An antibody Fv against a bacterial YdhG-like protein

The surface covered by this antibody Fv lay on a bacterial YdhG-like domain-containing protein. It comprised strands bearing basic and hydrophobic side chains, several loops, and a hydrophobic helical patch. The heavy chain covered the strands and some of the loops, while the light chain faced the helix and a loop with paired prolines.

Target sequence: MAKQKIELNSEVSAFLDALEHPLRPVIEELRIGILSADNNLTESIKWNGPNYSLGGEDRITMRVQPPTSASIQLIFHRGAKKQERPKSKLIDDPSNLLIWKENDRAVATFKSVADLEEEQPHLTAIVKKWLSAAK

Starting design: VH: EVQLQESGPSLVKPSQTLSLTCSVTGDSILPGDLSWIRKFPGNKLEYMGYIMLNDDTYYHPSLKSRISITRDTSKNQYYLQLNSVTTEDTATYYCARDGGDYWGQGTSVTVSS VL: DIVLTQSPATLSVTPGDSVSLSCRASQSIHKNLHWYQQKSHESPRLLIKYASQLESGIPSRFSGSGSGTDFTLSINSVETEDFGMYFCQQIYTDLRTFGGGTKLEIK

Predicted structure:
């Protein structure tokens, strides 16, 4: 089976190189995990961290600050545009990986590569659902 | 373009609560930290704390018992509350976006009887 | 806690001079240091991020160097608009501490 080709943004990589976060292996696996969910995602630096957009709309932001943090967080959101709030959670997450702050805003937290490897299939499903539902 | 603007009272009496608002336009409230910083007479800057996208907060240890940072995403606004103020809280207060690239104009607050 | 010590406290120069401002951290912060300029009655303005990355829109006469505990902001050929306060800030920990500042003034 051919593996999906993932092209990492070189400016994001340079940012992470300068940051020298001890959890860089977690960050790298998350970058690949997110981008592999949809070929149309673009990666950039926004809000002082890796940011993932679909169709020019921001959808997932990775919190990598401060570098002394013991964890990496993914923030799932609908970007800068003001929108009507959904009456219920945007997606169903039977894995309970997401901690919800609003019906359209949620956070996943990862502390190690082992944690991420365990959750990877759930993360992939969540990213795909989020991108579809957040339109 | 992103703009941040502080608003609130310019004079507060000792022992009262200082409440400030940071209004954000040109961008969402969004996923980076929003910080509160103050500048004392004598040009010393103090980082007071921040609120994250997930609403977790960090507060400077010297302020932790008296400070609260919150937000209202429907209004694109962030709030600073500082309880039990003294004259030592007299300063210019700023809100700033994470990364330090956008700051409000600052609002001068005097704590006096 | 991380302490940032800026030196000198005041630096008096003539336009056209080249200067270096020092910021020293009490422990290693790698490259997690920002530099700001603040002129009278203005908000701080980001100049340099992550020790050496020039912020968009900042003149190329500004540069930053250093890693670990010793950091330098350099201004090549100071212009009259450059006078004011300069602050370093560590962003290595949640405390996000500022240095005490260096005043750059006309001689």
């Amino acid at each position: 089976m051919a593996k999906q080709k993932i092209e990492l943004n070189s400016e994001v990589s340079a940012f992470l190189d300068a940051l020298e976060h001890p959890l860089r292996p977690v960050i790298e696996e998350l970058r690949i995990g997110i981008l592999s969910a949809d070929n149309n995602l673009t990666e950039s630096i926004k809000w002082n961290g890796p940011n993932y957009s679909l169709g020019g709309e921001d959808r997932i932001t990775m919190r990598v600050q401060p570098p002394t943090s013991a964890s990496i967080q993914l923030i799932f959101h609908r970007g800068a545009k003001k929108q009507e709030r959904p009456k219920s959670k945007l997606i169903d997450d039977p894995s309970n990986l997401l901690i919800w702050k609003e019906n359209d805003r949620a956070v996943a937290t990862f502390k190690s590569v082992a944690d991420l490897e365990e959750e990877q299939p759930h993360l992939t499903a969540i990213v795909k659902k989020w991108l579809s539902a957040a339109k | 373009e992103v703009q941040l603007q502080e608003s609130g009272p310019s004079l507060v009496k000792p022992s009262q609560t200082l409440s400030l608002t940071c209004s954000v336009t040109g961008d969402s409230i969004l996923p980076g930290d929003l910080s509160w910083i103050r500048k004392f007479p004598g040009n010393k800057l103090e980082y007071m704390g921040y609120i994250m996208l997930n609403d977790d907060t960090y507060y400077h240890p010297s302020l932790k018992s008296r400070i609260s940072i919150t937000r209202d995403t429907s209004k694109n606004q962030y709030y600073l509350q500082l309880n039990s103020v003294t004259t030592e809280d007299t300063a210019t207060y700023y809100c700033a976006r994470d990364g330090g690239d956008y700051w409000g104009q600052g609002t001068s607050v005097t704590v006096s009887s | 806690d991380i302490v940032l010590t800026q030196s000198p406290a005041t630096l008096s120069v003539t336009p056209g001079d080249s200067v270096s401002l020092s910021c020293r951290a009490s422990q290693s912060i790698h490259k997690n240091l920002h530099w700001y300029q603040q002129k009278s009655h203005e908000s701080p303005r980001l100049l340099i991020k992550y020790a050496s990355q020039l912020e968009s829109g900042i003149p190329s006469r500004f540069s930053g160097s250093g890693s670990g505990t010793d950091f330098t902001l350099s201004i090549n050929s100071v212009e009259t608009e450059d006078f004011g306060m300069y602050f370093c800030q560590q962003i290595y920990t949640d405390l996000r501490t500022f240095g005490g500042g260096t005043k750059l003034e006309i001689k």

Residues are numbered sequentially along each chain, without an antibody numbering scheme. All structures and binding outcomes described here were computed, and none was measured. The starting design served as the first lead.

The first variant carried light-chain His30Phe, and its predicted binding was on par with that of the current lead. In CDR-L1, histidine had both rested against target Glu20 and hydrogen-bonded to it. Phenylalanine kept only the packing, suggesting that the hydrogen bond contributed little. The edit was not kept.

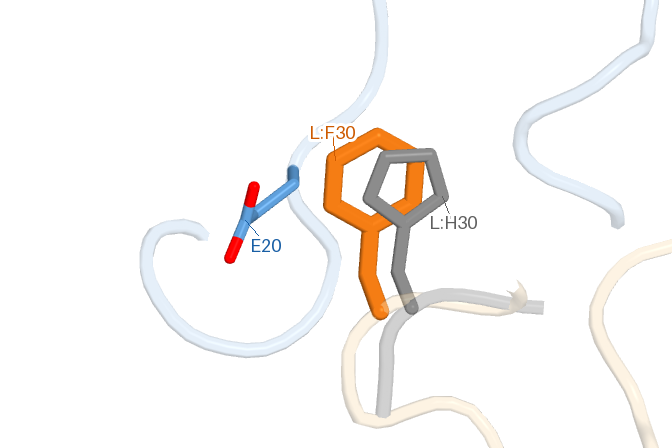
Light-chain His30Phe is shown beside target Glu20, with the old side chain gray, the new one orange and the target blue. Each close-up shows one of several predicted models, with close polar atoms joined by dashes; the text goes by what most predictions agree on, which may be fewer bonds.

With light-chain Asp94Glu, the Fv was expected to bind much as before. Both acids lay against target Pro66 from CDR-L3, and the extra methylene group found no new partner. The lead was unchanged.

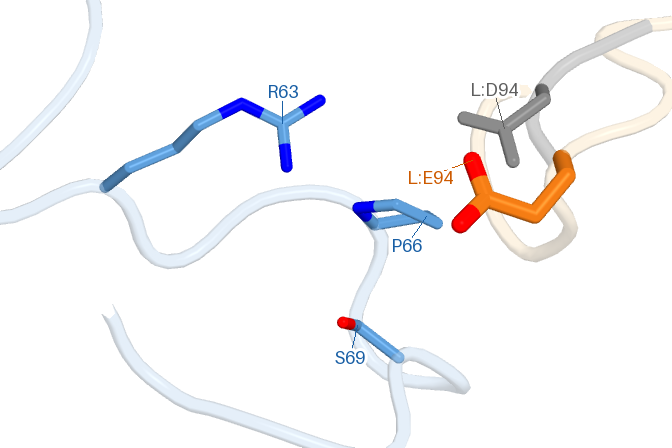
Light-chain Asp94Glu is shown with target Arg63, Pro66 and Ser69.

With heavy-chain Asn54Asp and light-chain His30Gly and Arg96Gln installed, the Fv was predicted to be an equivalent binder. In CDR-H2, Asp54 kept a backbone hydrogen bond to target Lys101 and formed a salt bridge with target Arg63. That arginine also exchanged heavy-chain Asp33 for Asp56 as a partner and was relieved of the nearby positive charge of light-chain Arg96. Light-chain Gly30, however, all but lost touch with target Glu20. These changes may have been individually small or may have cancelled, and none was retained.

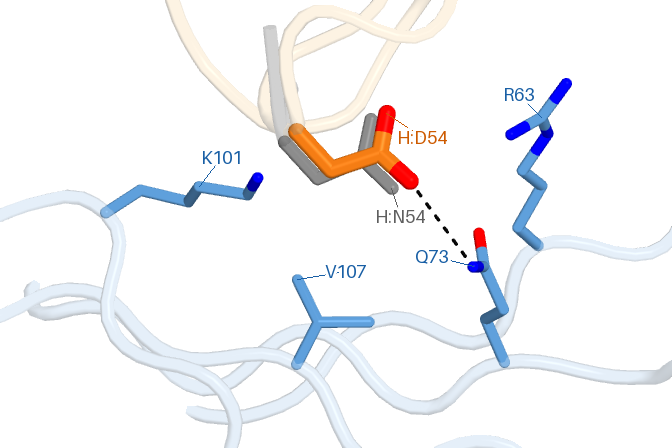
Heavy-chain Asn54Asp is shown with target Arg63, Gln73, Lys101 and Val107.

Binding after light-chain Asn32Asp was predicted to be far worse than that of the current lead. This CDR-L1 asparagine had only grazed target Leu19 and Pro67. The variant could not be placed reliably on the target, so no contacts explained the loss, although a charge beside nonpolar residues may have been costly. Asparagine stayed.

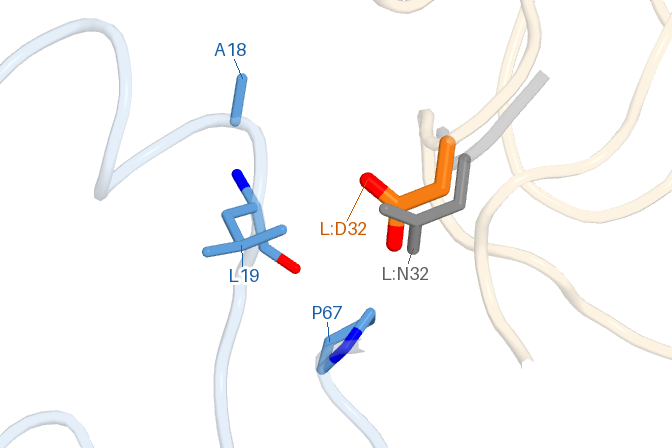
Light-chain Asn32Asp is shown with target Ala18, Leu19 and Pro67.

With heavy-chain Leu53Met and Asn54Ala, the Fv was expected to bind more avidly. Leucine had packed against Ile75 and Arg105 on the target's strands. Methionine kept both contacts, reached target His77 and added a backbone hydrogen bond to Arg105. Alanine gave up packing on target Lys101 but preserved the backbone hydrogen bond to it. The flexible methionine may have fitted this surface better, though neither edit was tested alone. This variant became the current lead.

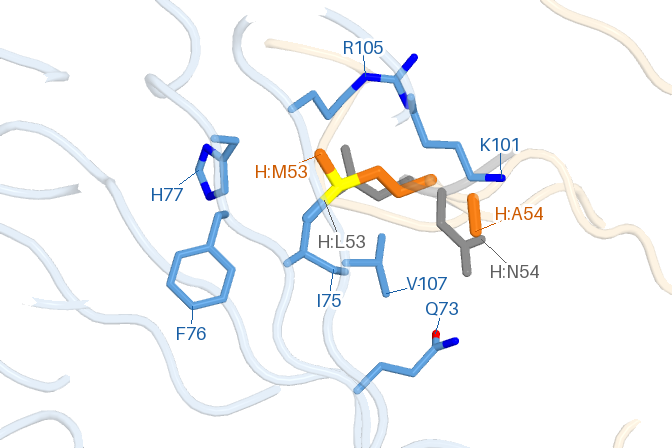
Heavy-chain Leu53Met and Asn54Ala are shown with target residues including Ile75, His77, Lys101 and Arg105.

With heavy-chain Asp33Thr and Gly99Phe and light-chain Tyr92Phe installed, the Fv was predicted to be an inferior binder. Threonine in CDR-H1 lost the salt bridge to target Arg63, which paired with heavy-chain Asp56 instead. In CDR-H3, Phe99 packed against target Asn48 and Gln65, where glycine had made hardly any contact. Light-chain Phe92 preserved tyrosine's contacts with target Pro67 and Thr68. The added packing evidently did not pay for the other changes, and all three edits were dropped.

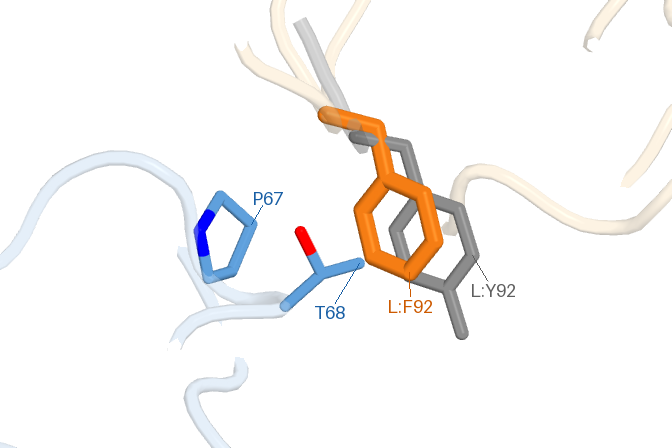
Light-chain Tyr92Phe is shown with target Pro67 and Thr68.

Binding after heavy-chain Asp33Asn and light-chain Tyr92Phe was computed to be worse than that of the current lead. Asparagine reduced the salt bridge with target Arg63 to a hydrogen bond, while phenylalanine again kept tyrosine's contacts. The lost charge was therefore the likelier cause, although a cost from the missing hydroxyl could not be excluded. The lead stood.

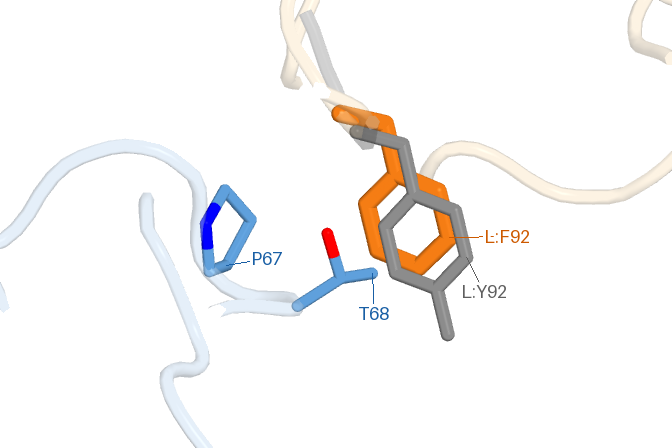
Target Pro67 and Thr68 are drawn beside light-chain Tyr92Phe.

With heavy-chain Asp33Val and light-chain Tyr50Phe and Tyr92Ala, the Fv was expected to bind far less avidly. Valine could not pair with target Arg63. In CDR-L2, Tyr50 had touched target Phe15 and hydrogen-bonded to target Gln65, whereas phenylalanine made no lasting contact. Light-chain Ala92 kept only the backbone hydrogen bond to target Thr68. With contacts lost at all three sites, no single edit could be blamed, and the variant was set aside.

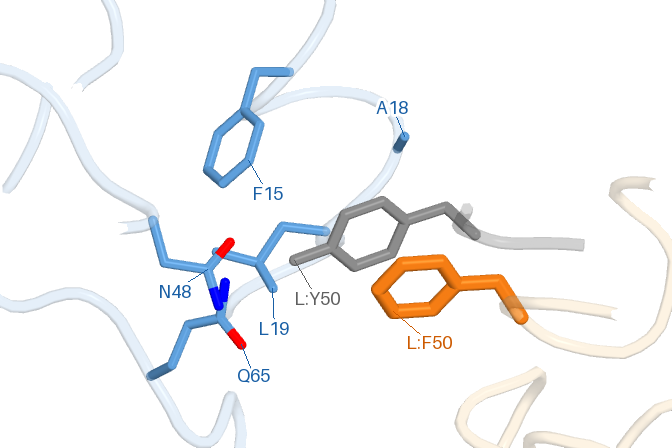
Light-chain Tyr50Phe is shown with target Phe15, Ala18, Leu19, Asn48 and Gln65.

With heavy-chain Pro31Leu installed, the Fv was predicted to be a superior binder. The CDR-H1 proline had rested on target loop residues Trp47 and His77, and leucine extended this contact to Gly79. Nearby, heavy-chain Met53 shifted its packing from target Arg105 to Thr61, and heavy-chain Asp55 formed a salt bridge with Arg105. Both longer hydrophobic reach and a less constrained backbone may have helped. The edit was carried forward.

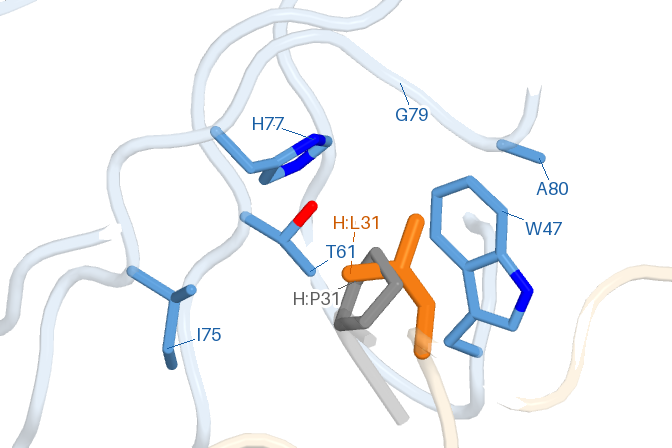
Heavy-chain Pro31Leu is shown with target residues including Trp47, His77 and Gly79.

Binding after heavy-chain Leu31Phe and light-chain His30Arg and Tyr92Val was predicted to be far worse than that of the current lead. Phenylalanine added contact with target Ala80, arginine formed a salt bridge with target Glu20, and valine lost packing on target Thr68 while keeping the backbone hydrogen bond. These contacts did not explain so large a decline, a reminder that new interactions need not improve a design. None of the edits was kept.

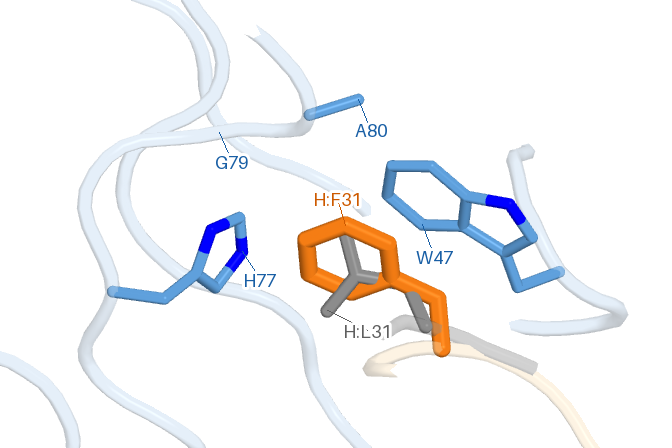
Heavy-chain Leu31Phe is shown with target Trp47, His77, Gly79 and Ala80.

With heavy-chain Asp33Trp, the Fv was expected to bind less avidly. The indole packed against target Asn48 and Gln65, and heavy-chain Asp56 took over the salt bridge to target Arg63. Target Arg105, however, lost both its hydrogen bond with the heavy-chain Met53 backbone and its salt bridge with heavy-chain Asp55. The bulky ring may have disturbed CDR-H2 in this setting. The lead was unchanged.

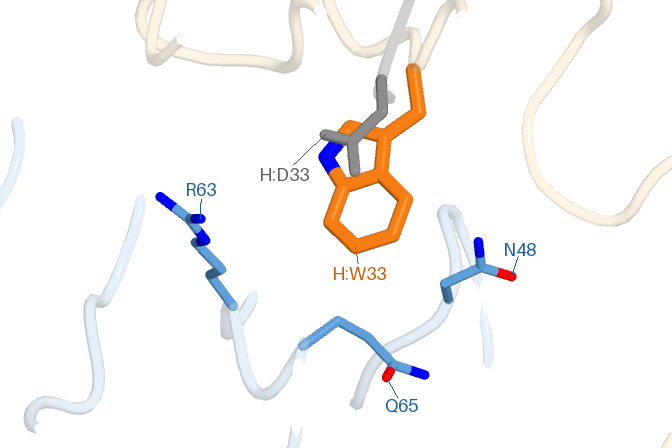
Heavy-chain Asp33Trp is shown with target Asn48, Arg63 and Gln65.

With heavy-chain Asp33Trp, Ala54Asn and Asp98Asn installed, the Fv was predicted to be a superior binder. Tryptophan only brushed target Trp47 and Asn48, and heavy-chain Asp56 again paired with target Arg63. Where alanine had touched target Val107, the restored Asn54 hydrogen-bonded to target Gln73 and packed against Ile75. In CDR-H3, Asn98 made a backbone hydrogen bond to target Asn48, whereas aspartate had scarcely reached target Trp47. Because tryptophan alone had been unfavorable, one or both asparagines presumably accommodated it or outweighed its cost. All three edits entered the current lead.

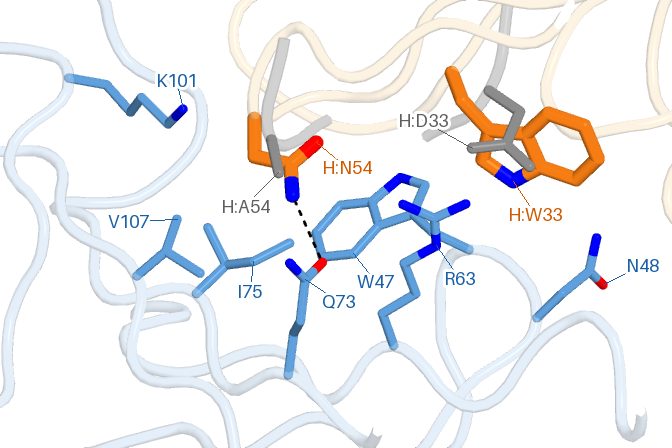
Heavy-chain Ala54Asn and Asp33Trp are shown with target residues including Trp47, Asn48, Arg63, Gln73 and Ile75.

Binding after light-chain Tyr92Gln was computed to be on par with that of the current lead. Glutamine lost contact with target Pro67 but kept both the packing and the backbone hydrogen bond at target Thr68. An aromatic ring thus seemed dispensable here, though the lead kept its tyrosine.

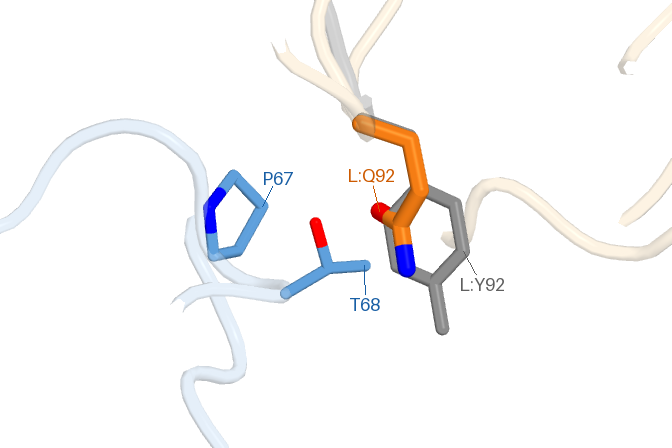
Light-chain Tyr92Gln is shown with target Pro67 and Thr68.

With light-chain Tyr50Phe, the Fv was expected to bind more avidly. The ring gave up its hydrogen bond to target Gln65 and spread its packing from Phe15 to Ala18 and Leu19 on the target's helix. Heavy-chain Trp33 settled against target Arg63 and Gln65, and heavy-chain Asp55 regained a salt bridge with target Arg105. Removing the hydroxyl probably suited the nonpolar patch. The same edit had made no lasting contact in an earlier variant, so its benefit apparently depended on the surrounding sequence. This time it was retained.

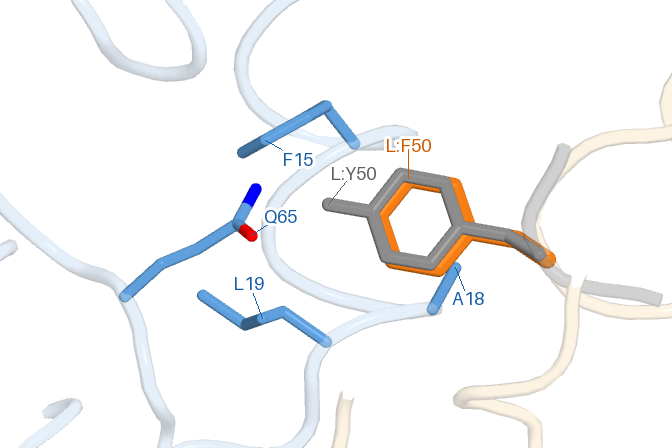
Light-chain Tyr50Phe is shown with target Phe15, Ala18, Leu19 and Gln65.

This last variant was the best overall, with a confidently modelled interface and predicted binding far better than that of the starting design. It differed from the start by heavy-chain Pro31Leu, Asp33Trp, Leu53Met and Asp98Asn, and by light-chain Tyr50Phe.

Final design: VH: EVQLQESGPSLVKPSQTLSLTCSVTGDSILLGWLSWIRKFPGNKLEYMGYIMMNDDTYYHPSLKSRISITRDTSKNQYYLQLNSVTTEDTATYYCARNGGDYWGQGTSVTVSS VL: DIVLTQSPATLSVTPGDSVSLSCRASQSIHKNLHWYQQKSHESPRLLIKFASQLESGIPSRFSGSGSGTDFTLSINSVETEDFGMYFCQQIYTDLRTFGGGTKLEIK

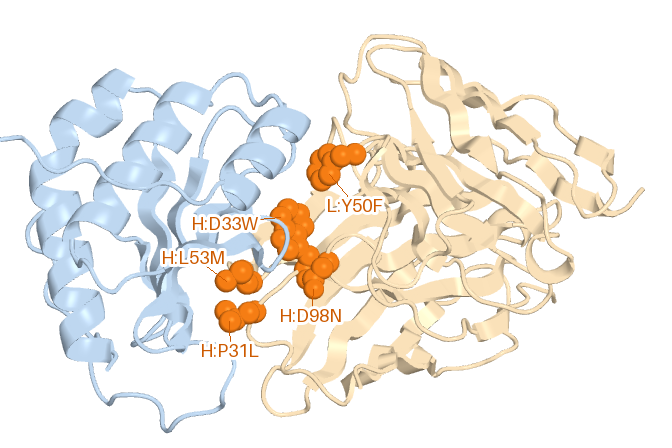
The final complex is shown with the target pale blue, the Fv pale orange and the side chains that differ from the start as orange spheres.

The predictions favored hydrophobic side chains at three sites: heavy-chain Leu31 on target Trp47 and His77, heavy-chain Met53 on target Thr61 and Ile75, and light-chain Phe50 on the target's helix. In the best design, the target's basic strand residues had acidic partners, heavy-chain Asp56 for Arg63 and Asp55 for Arg105. Heavy-chain Trp33 was favored only in the company of the neutral amides Asn54 and Asn98. At light-chain position 92, either tyrosine or glutamine served to cover target Thr68, while light-chain positions 30 and 94 tolerated the single edits tried.

The predictions argued against aspartate at light-chain position 32 and against replacing heavy-chain Asp33 without supporting edits. Less certainly, because they appeared only in combinations, short side chains at light-chain position 92 and phenylalanine at heavy-chain position 31 or 99 were also disfavored.